# Reading a Binder Interface Change by Change: A 63-Residue Minibinder on a SpoVT-AbrB Domain Protein

The target is an archaeal protein containing a SpoVT-AbrB domain, a fold often found in DNA-binding transcription regulators. The binder is a 63-residue minibinder.

Target sequence: MQNQQKTVEPLAKFHASVNIKGQLVVPVKDREVFGLKRGDILEIIVRSFDVINGKIHIKKRAYILVRLSSKGLITIPEEVRRELGISPGDTVEVLLVGFHKFDELVTEKGKQIAKLIQANTHMRLITSEEEKTIIEKSRTYYV

Starting binder sequence: MKKKKISYSVLIIKYPNGKVTATPYGPFDEKELEEHMKEVKKLAKKLKKEGAEVILKVWETEV

The structures and binding effects described here are all computed estimates, and only experiments could confirm them.

The site combines three kinds of surface. The first is the target's C-terminal strand, Ser138 to Tyr142, with Val143 just beyond it. The binder's third strand ran alongside this edge, and its Val54, Leu56, Val58 and Glu60 formed backbone-to-backbone hydrogen bonds with target residues Val143, Tyr141, Arg139 and Lys137. The second is a greasy area that includes the target's Leu11, Phe34 and Phe99. The binder's Trp59 lay against Leu11 and Phe99, while its Val10 and Ala22 touched Phe34. The third is a scatter of charged target residues, among them Glu9, Glu43, Lys109, Lys137 and Arg139. Binder Lys57 paired with Glu9, Glu32 with Lys109, and Glu62 with Lys137. The binder's helix covered Tyr141 and Val143 through Met37, Ala44 and Lys48.

Each variant below was built on the reference, meaning the best design so far. A variant predicted to bind better became the new reference; otherwise the reference stayed as it was.

## 1. Alanine 22 to aspartate

Annotation for alanine 22 to aspartate: predicted to be strongly affinity-reducing. The starting design remained the reference. Ala22 sits on the binder's second strand, where its small, apolar side chain rested against the target's Phe34. The model gave no dependable placement for the variant, so its new contacts cannot be read. A likely reason for the loss is that aspartate put a negative charge where a greasy aromatic ring had an apolar neighbor.

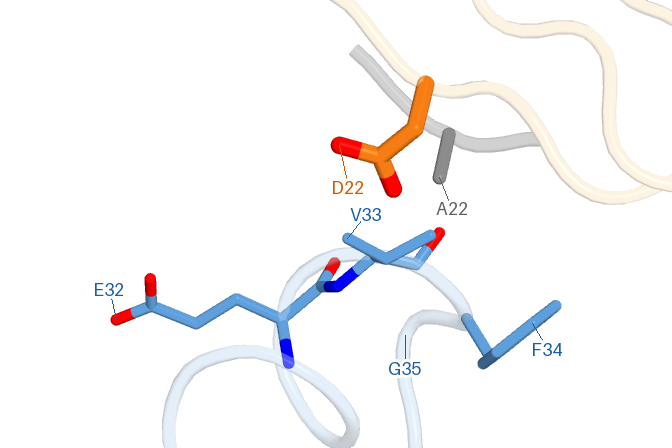
Close-up of alanine 22 to aspartate, with the old side chain in gray, the new one in orange and target residues Glu32, Val33, Phe34 and Gly35 in blue. These views use one predicted model apiece and draw its polar contacts as dashes; the text goes by what most predictions agree on, which may be fewer bonds.

## 2. Glutamate 60 to aspartate

Affinity for the target after glutamate 60 to aspartate: predicted to be greatly improved. This variant became the new reference. Residue 60 lies on the third strand, and its backbone hydrogen bond with the target's Lys137 was present before and after. What differed was the side chain. Glu60 had lain against Lys137, whereas Asp60 formed a salt bridge with the target's Arg139. Elsewhere, binder Val54 and Val58 gained contact with Val143 and Arg139, while Tyr8 lost its hydrogen bond to His100. The new pairing of opposite charges probably contributed to the gain.

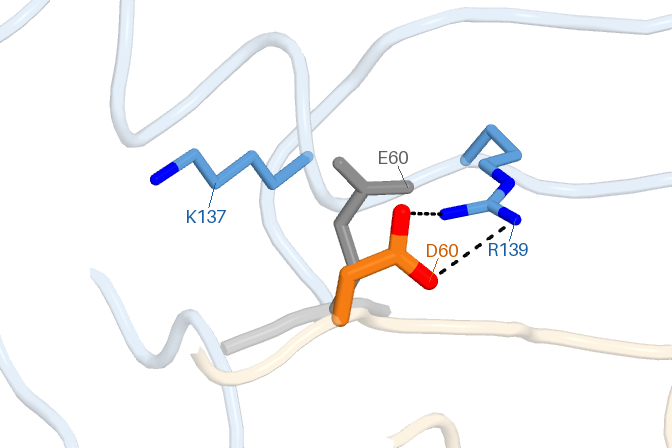
Close-up of glutamate 60 to aspartate beside target residues Lys137 and Arg139.

## 3. Methionine 1 to glycine, methionine 37 to phenylalanine, lysine 41 to glutamate, lysine 45 to arginine

Relative to the reference, these four changes together were predicted to make the interaction with the target stronger, and they were carried forward. Residues 1 and 45 had no steady contact with the target in either version. On the helix, Phe37 kept the contacts Met37 had made with the target's Met1 and Tyr141. Lys41 had only brushed the target, but Glu41 formed a side-chain hydrogen bond to the backbone of Met1 and rested against that residue. Binder Val40 also came into contact with Met1. The extra contacts around Met1 may account for the improvement, but with four changes made at once, no single one can be credited.

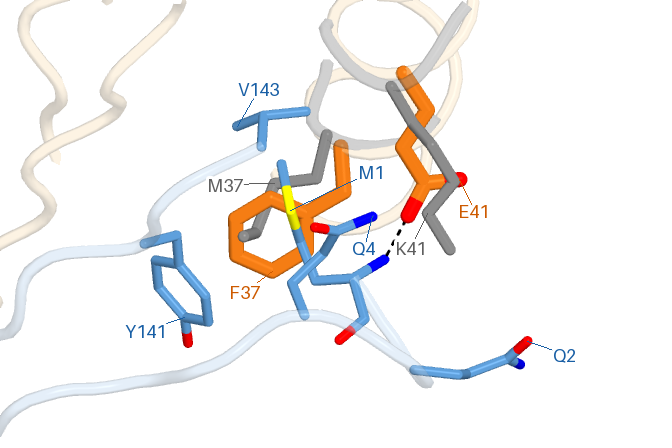
Close-up of methionine 37 to phenylalanine and lysine 41 to glutamate, with target residues Met1, Gln2, Gln4, Tyr141 and Val143.

## 4. Isoleucine 12 to glutamate, glycine 26 to valine, valine 58 to threonine, threonine 61 to isoleucine

Applied together to this binder, these four changes were predicted to be severely detrimental to binding the target. The reference was kept. In it, Ile12 had light contact with the target's Val33 and Phe34, and Gly26 sat near Glu104. Val58 lay on the strand against Arg139 and Tyr141, and Thr61 made a hydrogen bond to Glu43 while touching His100 and Ile117. The variant had no reliable modelled pose. Isoleucine cannot replace the side-chain hydrogen bond of Thr61, and glutamate brings charge to an apolar spot, so either could have hurt. The variant does not show which change mattered.

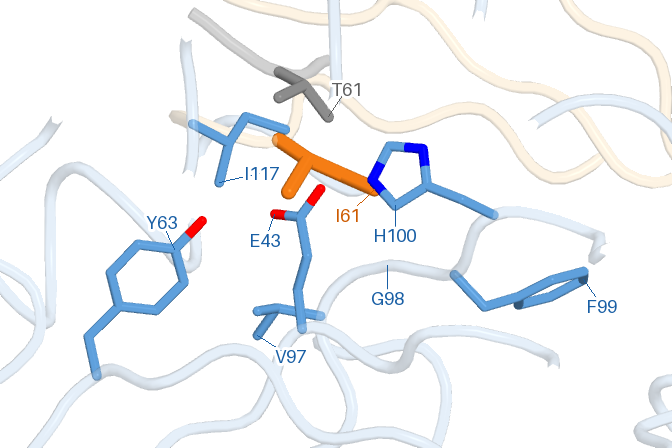
Close-up of threonine 61 to isoleucine, laid onto the earlier design's pose, with target residues Glu43, Tyr63, Val97, Gly98, Phe99, His100 and Ile117.

## 5. Lysine 57 to glutamine

Annotation for lysine 57 to glutamine: predicted to be strongly affinity-reducing. The reference did not change. Lys57, on the third strand, did two jobs. Its charge paired with the target's Glu9, and the rest of the side chain lay along Leu11, Phe34 and Thr140, with a hydrogen bond to Thr140. Gln57 kept the hydrogen bond and the contacts with Leu11 and Thr140, but lost the salt bridge and the touch on Phe34. The likeliest explanation is that a neutral side chain cannot satisfy Glu9 as a positive one can.

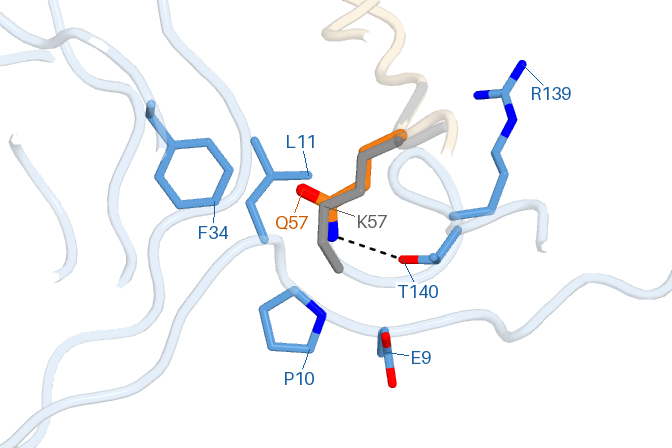
Close-up of lysine 57 to glutamine, with target residues Glu9, Pro10, Leu11, Phe34, Arg139 and Thr140.

## 6. Lysine 57 to arginine

Affinity for the target after lysine 57 to arginine: predicted to be about unchanged, so lysine stayed in the reference. Arg57 preserved the salt bridge with the target's Glu9 and the hydrogen bond to Thr140. It also added side-chain hydrogen bonds to the backbone of Pro10 and Leu11, though it gave up contact with Phe34. The shared positive charge probably explains why the two residues performed alike. The extra hydrogen bonds brought no clear predicted benefit.

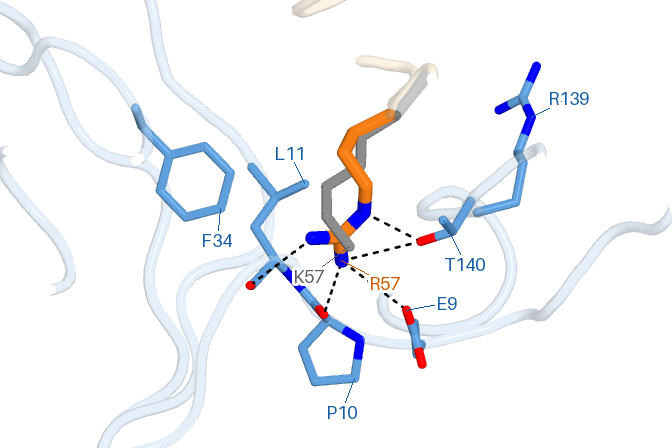
Close-up of lysine 57 to arginine, with target residues Glu9, Pro10, Leu11, Phe34, Arg139 and Thr140.

## 7. Valine 10 to isoleucine, leucine 56 to isoleucine, lysine 57 to arginine, tryptophan 59 to phenylalanine

Relative to the reference, this combination was predicted to make the interaction with the target much weaker, and it was not carried forward. Ile10 touched the target's Phe34 and Phe99 just as Val10 had. Ile56 kept its strand pairing with Tyr141 and gained contact with Val143. Arg57 held its salt bridge with Glu9. Phe59 still lay against Leu11, Gly98, Phe99 and Ser138, but the hydrogen bond from the Trp59 side chain to the backbone of Phe99 was gone. Binder Glu62 also lost its salt bridge with Lys137. Arginine 57 alone had been neutral, so the loss probably lay with the other changes or their combination, and the missing tryptophan hydrogen bond is one plausible contributor.

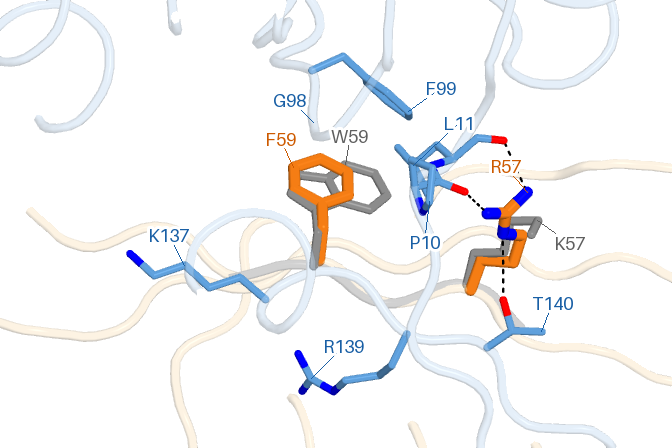
Close-up of lysine 57 to arginine and tryptophan 59 to phenylalanine, with target residues Pro10, Leu11, Gly98, Phe99, Lys137, Arg139 and Thr140.

## 8. Tryptophan 59 to leucine

Applied to this binder, tryptophan 59 to leucine was predicted to be severely detrimental to binding the target, and the reference kept its tryptophan. Trp59 spanned the target's Leu11, Gly98, Phe99 and Ser138 and made a hydrogen bond to the backbone of Phe99. No trustworthy pose emerged for the leucine variant. Leucine is apolar but smaller, and it has neither an aromatic ring nor a side-chain hydrogen-bonding group, which probably explains the loss.

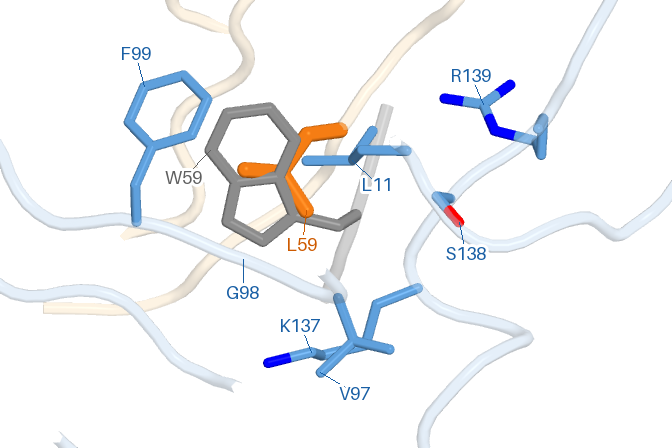
Close-up of tryptophan 59 to leucine, with target residues Leu11, Val97, Gly98, Phe99, Lys137, Ser138 and Arg139.

## 9. Valine 10 to isoleucine, glutamate 41 to lysine, lysine 57 to arginine, tryptophan 59 to phenylalanine

Annotation for this set of four changes: predicted to be strongly affinity-reducing. The reference stood. Ile10 again matched the contacts of Val10, and Arg57 again paired with the target's Glu9. Lys41 lost the hydrogen bond Glu41 had made to the backbone of Met1, leaving only glancing contact. Phe59 kept its apolar neighbors but not the hydrogen bond to the backbone of Phe99. Losing those two polar contacts may have weakened binding, although the grouped changes cannot be separated.

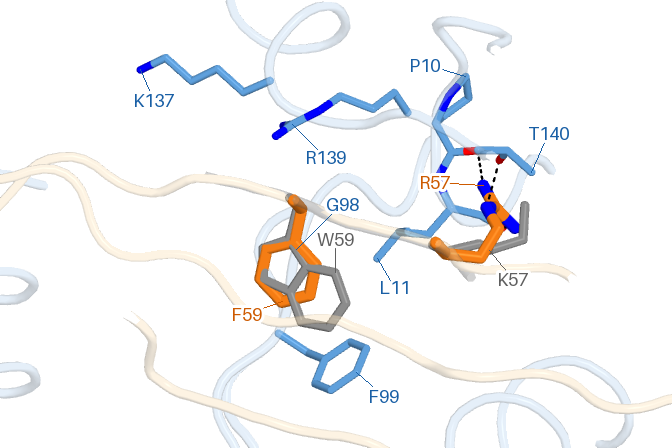
Close-up of lysine 57 to arginine and tryptophan 59 to phenylalanine in this second combination, with target residues Pro10, Leu11, Gly98, Phe99, Lys137, Arg139 and Thr140.

## 10. Aspartate 60 to glutamate

Affinity for the target after aspartate 60 to glutamate: predicted to be reduced. Aspartate therefore stayed. This change restored the original residue at position 60, now in the updated reference. Glu60 kept the backbone pairing with the target's Lys137 and rested against that residue, but the salt bridge with Arg139 disappeared, as did Val58's contact with Arg139. Both side chains are negative, so charge alone does not explain the difference; the shorter one seems to suit the pairing with Arg139 better.

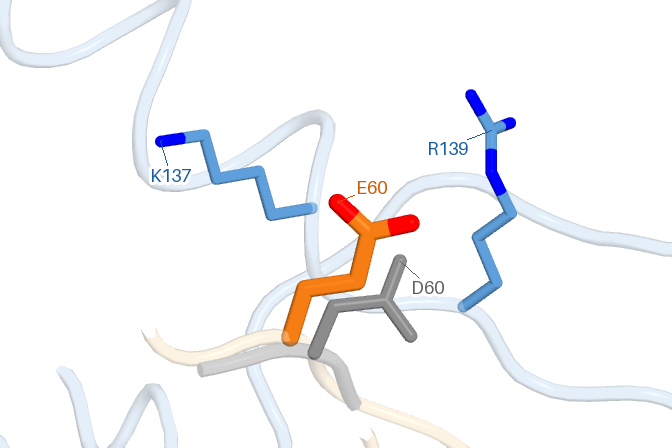
Close-up of aspartate 60 to glutamate beside target residues Lys137 and Arg139.

## 11. Valine 58 to isoleucine

Relative to the reference, valine 58 to isoleucine was predicted to make the interaction with the target neither stronger nor weaker. Valine was retained. Ile58 kept the backbone hydrogen bond with the target's Arg139 and the contacts with Arg139 and Tyr141. A few contacts were lost elsewhere, from binder Val40 and Glu41 to Met1 and from Val54 to Val143. The two side chains are both apolar and differ little in size, which fits the similar result.

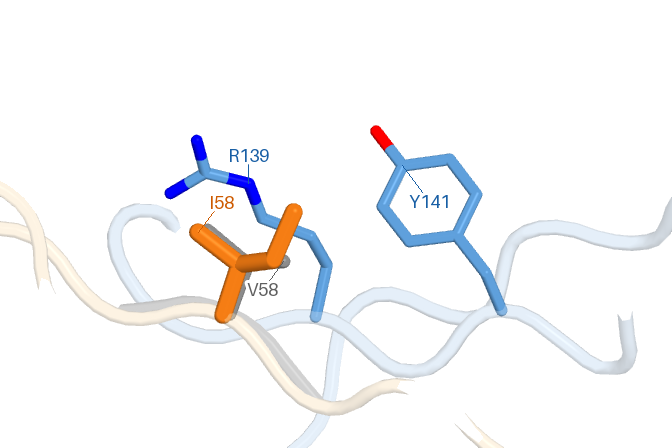
Close-up of valine 58 to isoleucine, with target residues Arg139 and Tyr141.

## 12. Tyrosine 8 to leucine

Applied to this binder, tyrosine 8 to leucine was predicted to be beneficial for binding the target, and the variant became the new reference. Residue 8 is on the first strand, and both Tyr8 and Leu8 rested against the target's His100. Elsewhere, the backbone of binder Pro27 gained a hydrogen bond to Lys109, and Asp60 gained contact with Lys137. These small shifts do not clearly explain the improvement.

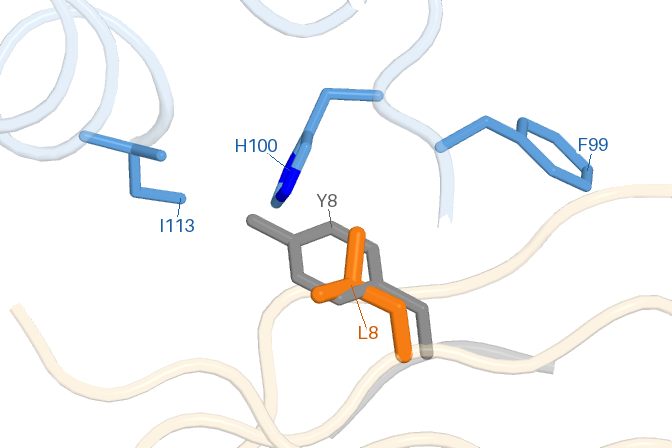
Close-up of tyrosine 8 to leucine, with target residues Phe99, His100 and Ile113.

## 13. Leucine 8 to serine

Annotation for leucine 8 to serine: predicted to be roughly affinity-neutral, and the reference kept leucine. The small, polar Ser8 made only slight contact with the target's Phe99, His100 and Glu104. Pro27 lost its backbone hydrogen bond to Lys109, while binder Pro24 and Thr61 gained contact with Phe99 and Ile113. These gains may have offset the losses, suggesting that little depends on the side chain at position 8.

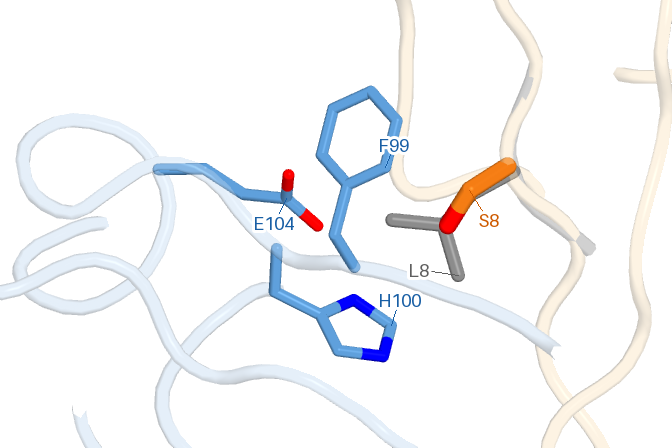
Close-up of leucine 8 to serine, with target residues Phe99, His100 and Glu104.

## 14. Alanine 44 to glutamate

Affinity for the target after alanine 44 to glutamate: predicted to be greatly reduced. Alanine was kept. Ala44 faces the target's Val143 from the helix, and Glu44 still touched that residue in the model. Binder Glu62 even gained a backbone hydrogen bond to Asn120. The contact list therefore shows no obvious loss, but a larger, charged side chain was probably a poor match for apolar Val143.

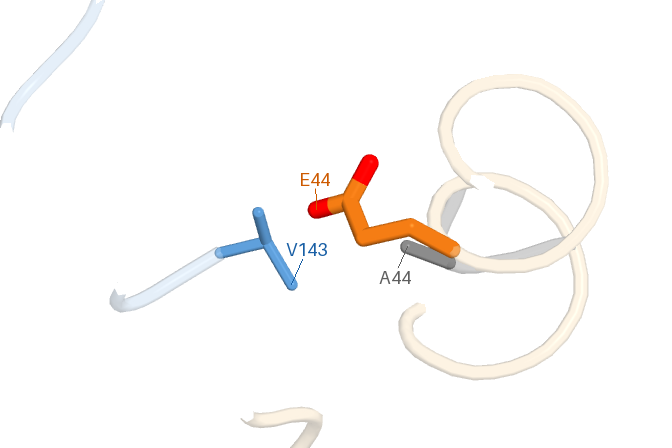
Close-up of alanine 44 to glutamate beside target residue Val143.

## 15. Phenylalanine 37 to valine

Relative to the reference, phenylalanine 37 to valine was predicted to make the interaction with the target much weaker, so phenylalanine stayed. Phe37 had reached both Met1 and Tyr141 of the target, while Val37 had no steady contact with either. Nearby, Val40 lost its contact with Met1, and Glu41 lost its hydrogen bond to the Met1 backbone. Valine is apolar too, so its smaller size is the likely problem.

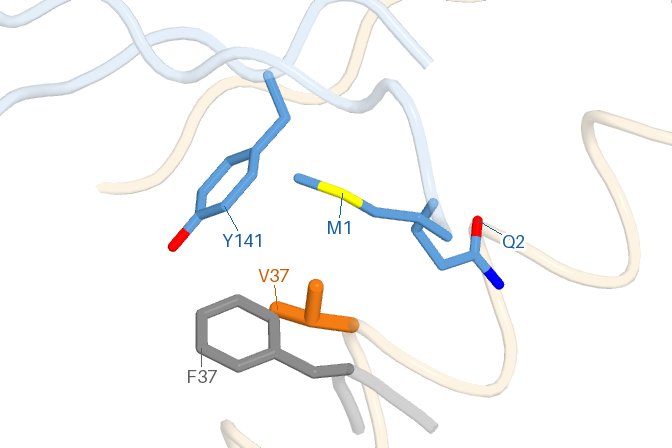
Close-up of phenylalanine 37 to valine, with target residues Met1, Gln2 and Tyr141.

## 16. Aspartate 60 to glutamine

Applied to this binder, aspartate 60 to glutamine was predicted to be detrimental to binding the target. The reference held on to aspartate. Gln60 kept the backbone hydrogen bond and side-chain contact with the target's Lys137, but lost the salt bridge with Arg139. Val58 again lost its contact with Arg139. Glutamine carries no charge, so it cannot form that salt bridge, which probably accounts for the drop.

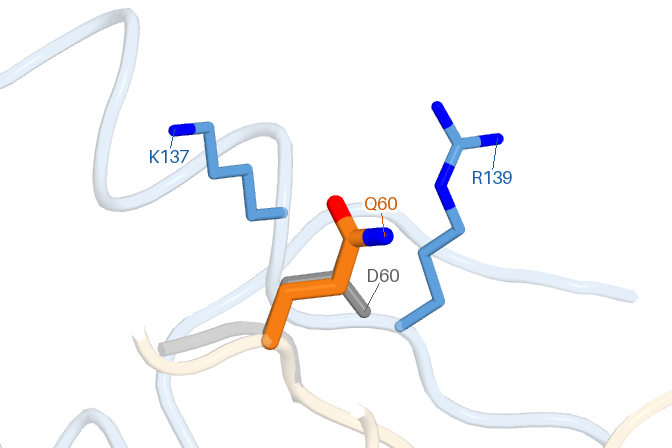
Close-up of aspartate 60 to glutamine beside target residues Lys137 and Arg139.

## 17. Tryptophan 59 to glutamate

Annotation for tryptophan 59 to glutamate: predicted to be strongly affinity-reducing. The reference was unchanged. The variant's pose was too uncertain to interpret. In the reference, Trp59 lay against the target's Leu11, Gly98, Phe99 and Ser138. Glutamate replaced a broad aromatic surface with a negative charge, a likely mismatch for the greasy part of this site.

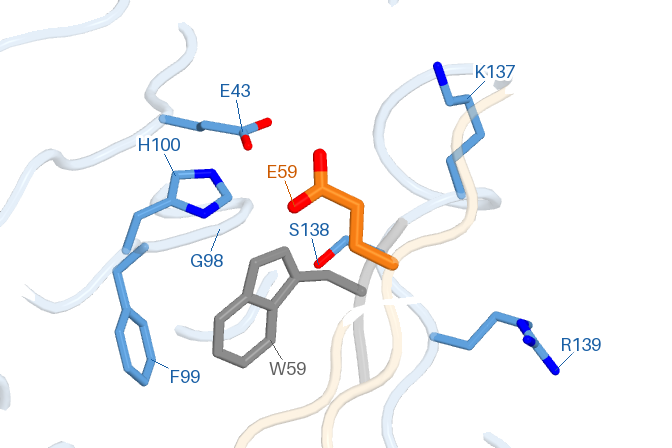
Close-up of tryptophan 59 to glutamate, with target residues Glu43, Gly98, Phe99, His100, Lys137, Ser138 and Arg139.

## The final design

The best design by prediction was the reference set by tyrosine 8 to leucine. It also carried glycine 1, phenylalanine 37, glutamate 41, arginine 45 and aspartate 60, and its predicted affinity was far better than that of the starting design.

Final binder sequence: GKKKKISLSVLIIKYPNGKVTATPYGPFDEKELEEHFKEVEKLARKLKKEGAEVILKVWDTEV

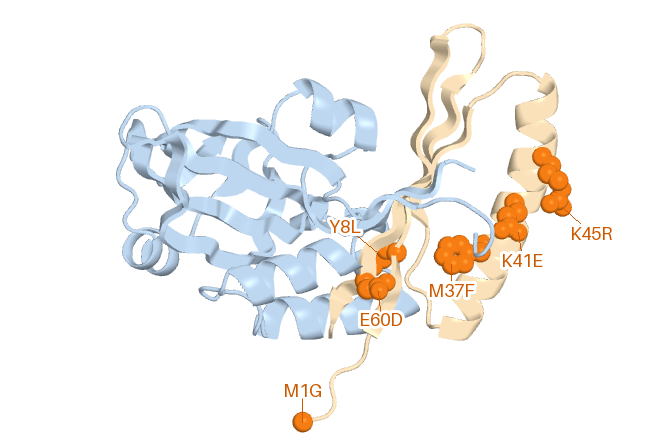
The whole final complex, with the target in pale blue, the binder in pale orange, and the side chains that differ from the start shown as orange spheres.

## What this target wants from a binder

The predictions favor a binder strand alongside the target's C-terminal strand, with side chains matched closely to their neighbors. Position 59 favors tryptophan, which covers Leu11 and Phe99 and forms a hydrogen bond to the Phe99 backbone. Leucine and glutamate each failed there alone, and phenylalanine appeared only in losing combinations. Position 57 needs a positive charge for Glu9: lysine and arginine were about equal, while glutamine fell far behind. Position 60 favors aspartate, the only residue tried there that was modelled in a salt bridge with Arg139. Position 58 accepts valine or isoleucine; threonine was tried only within a losing group.

On the helix, position 37 favors a large apolar side chain reaching Met1 and Tyr141. Phenylalanine did far better than valine, but its advantage over methionine was never isolated. Glutamate 41 looks helpful near the Met1 backbone, though it was only ever changed alongside other residues. Position 44 favors small, apolar alanine against Val143, and position 22 favors the same against Phe34. Position 8 is more forgiving: leucine was predicted to improve on tyrosine, yet serine did about as well as leucine.

The main things to avoid are acidic side chains facing the apolar patches, undersized replacements for the large residues at 37 and 59, and the loss of charge where the target offers a partner of opposite sign.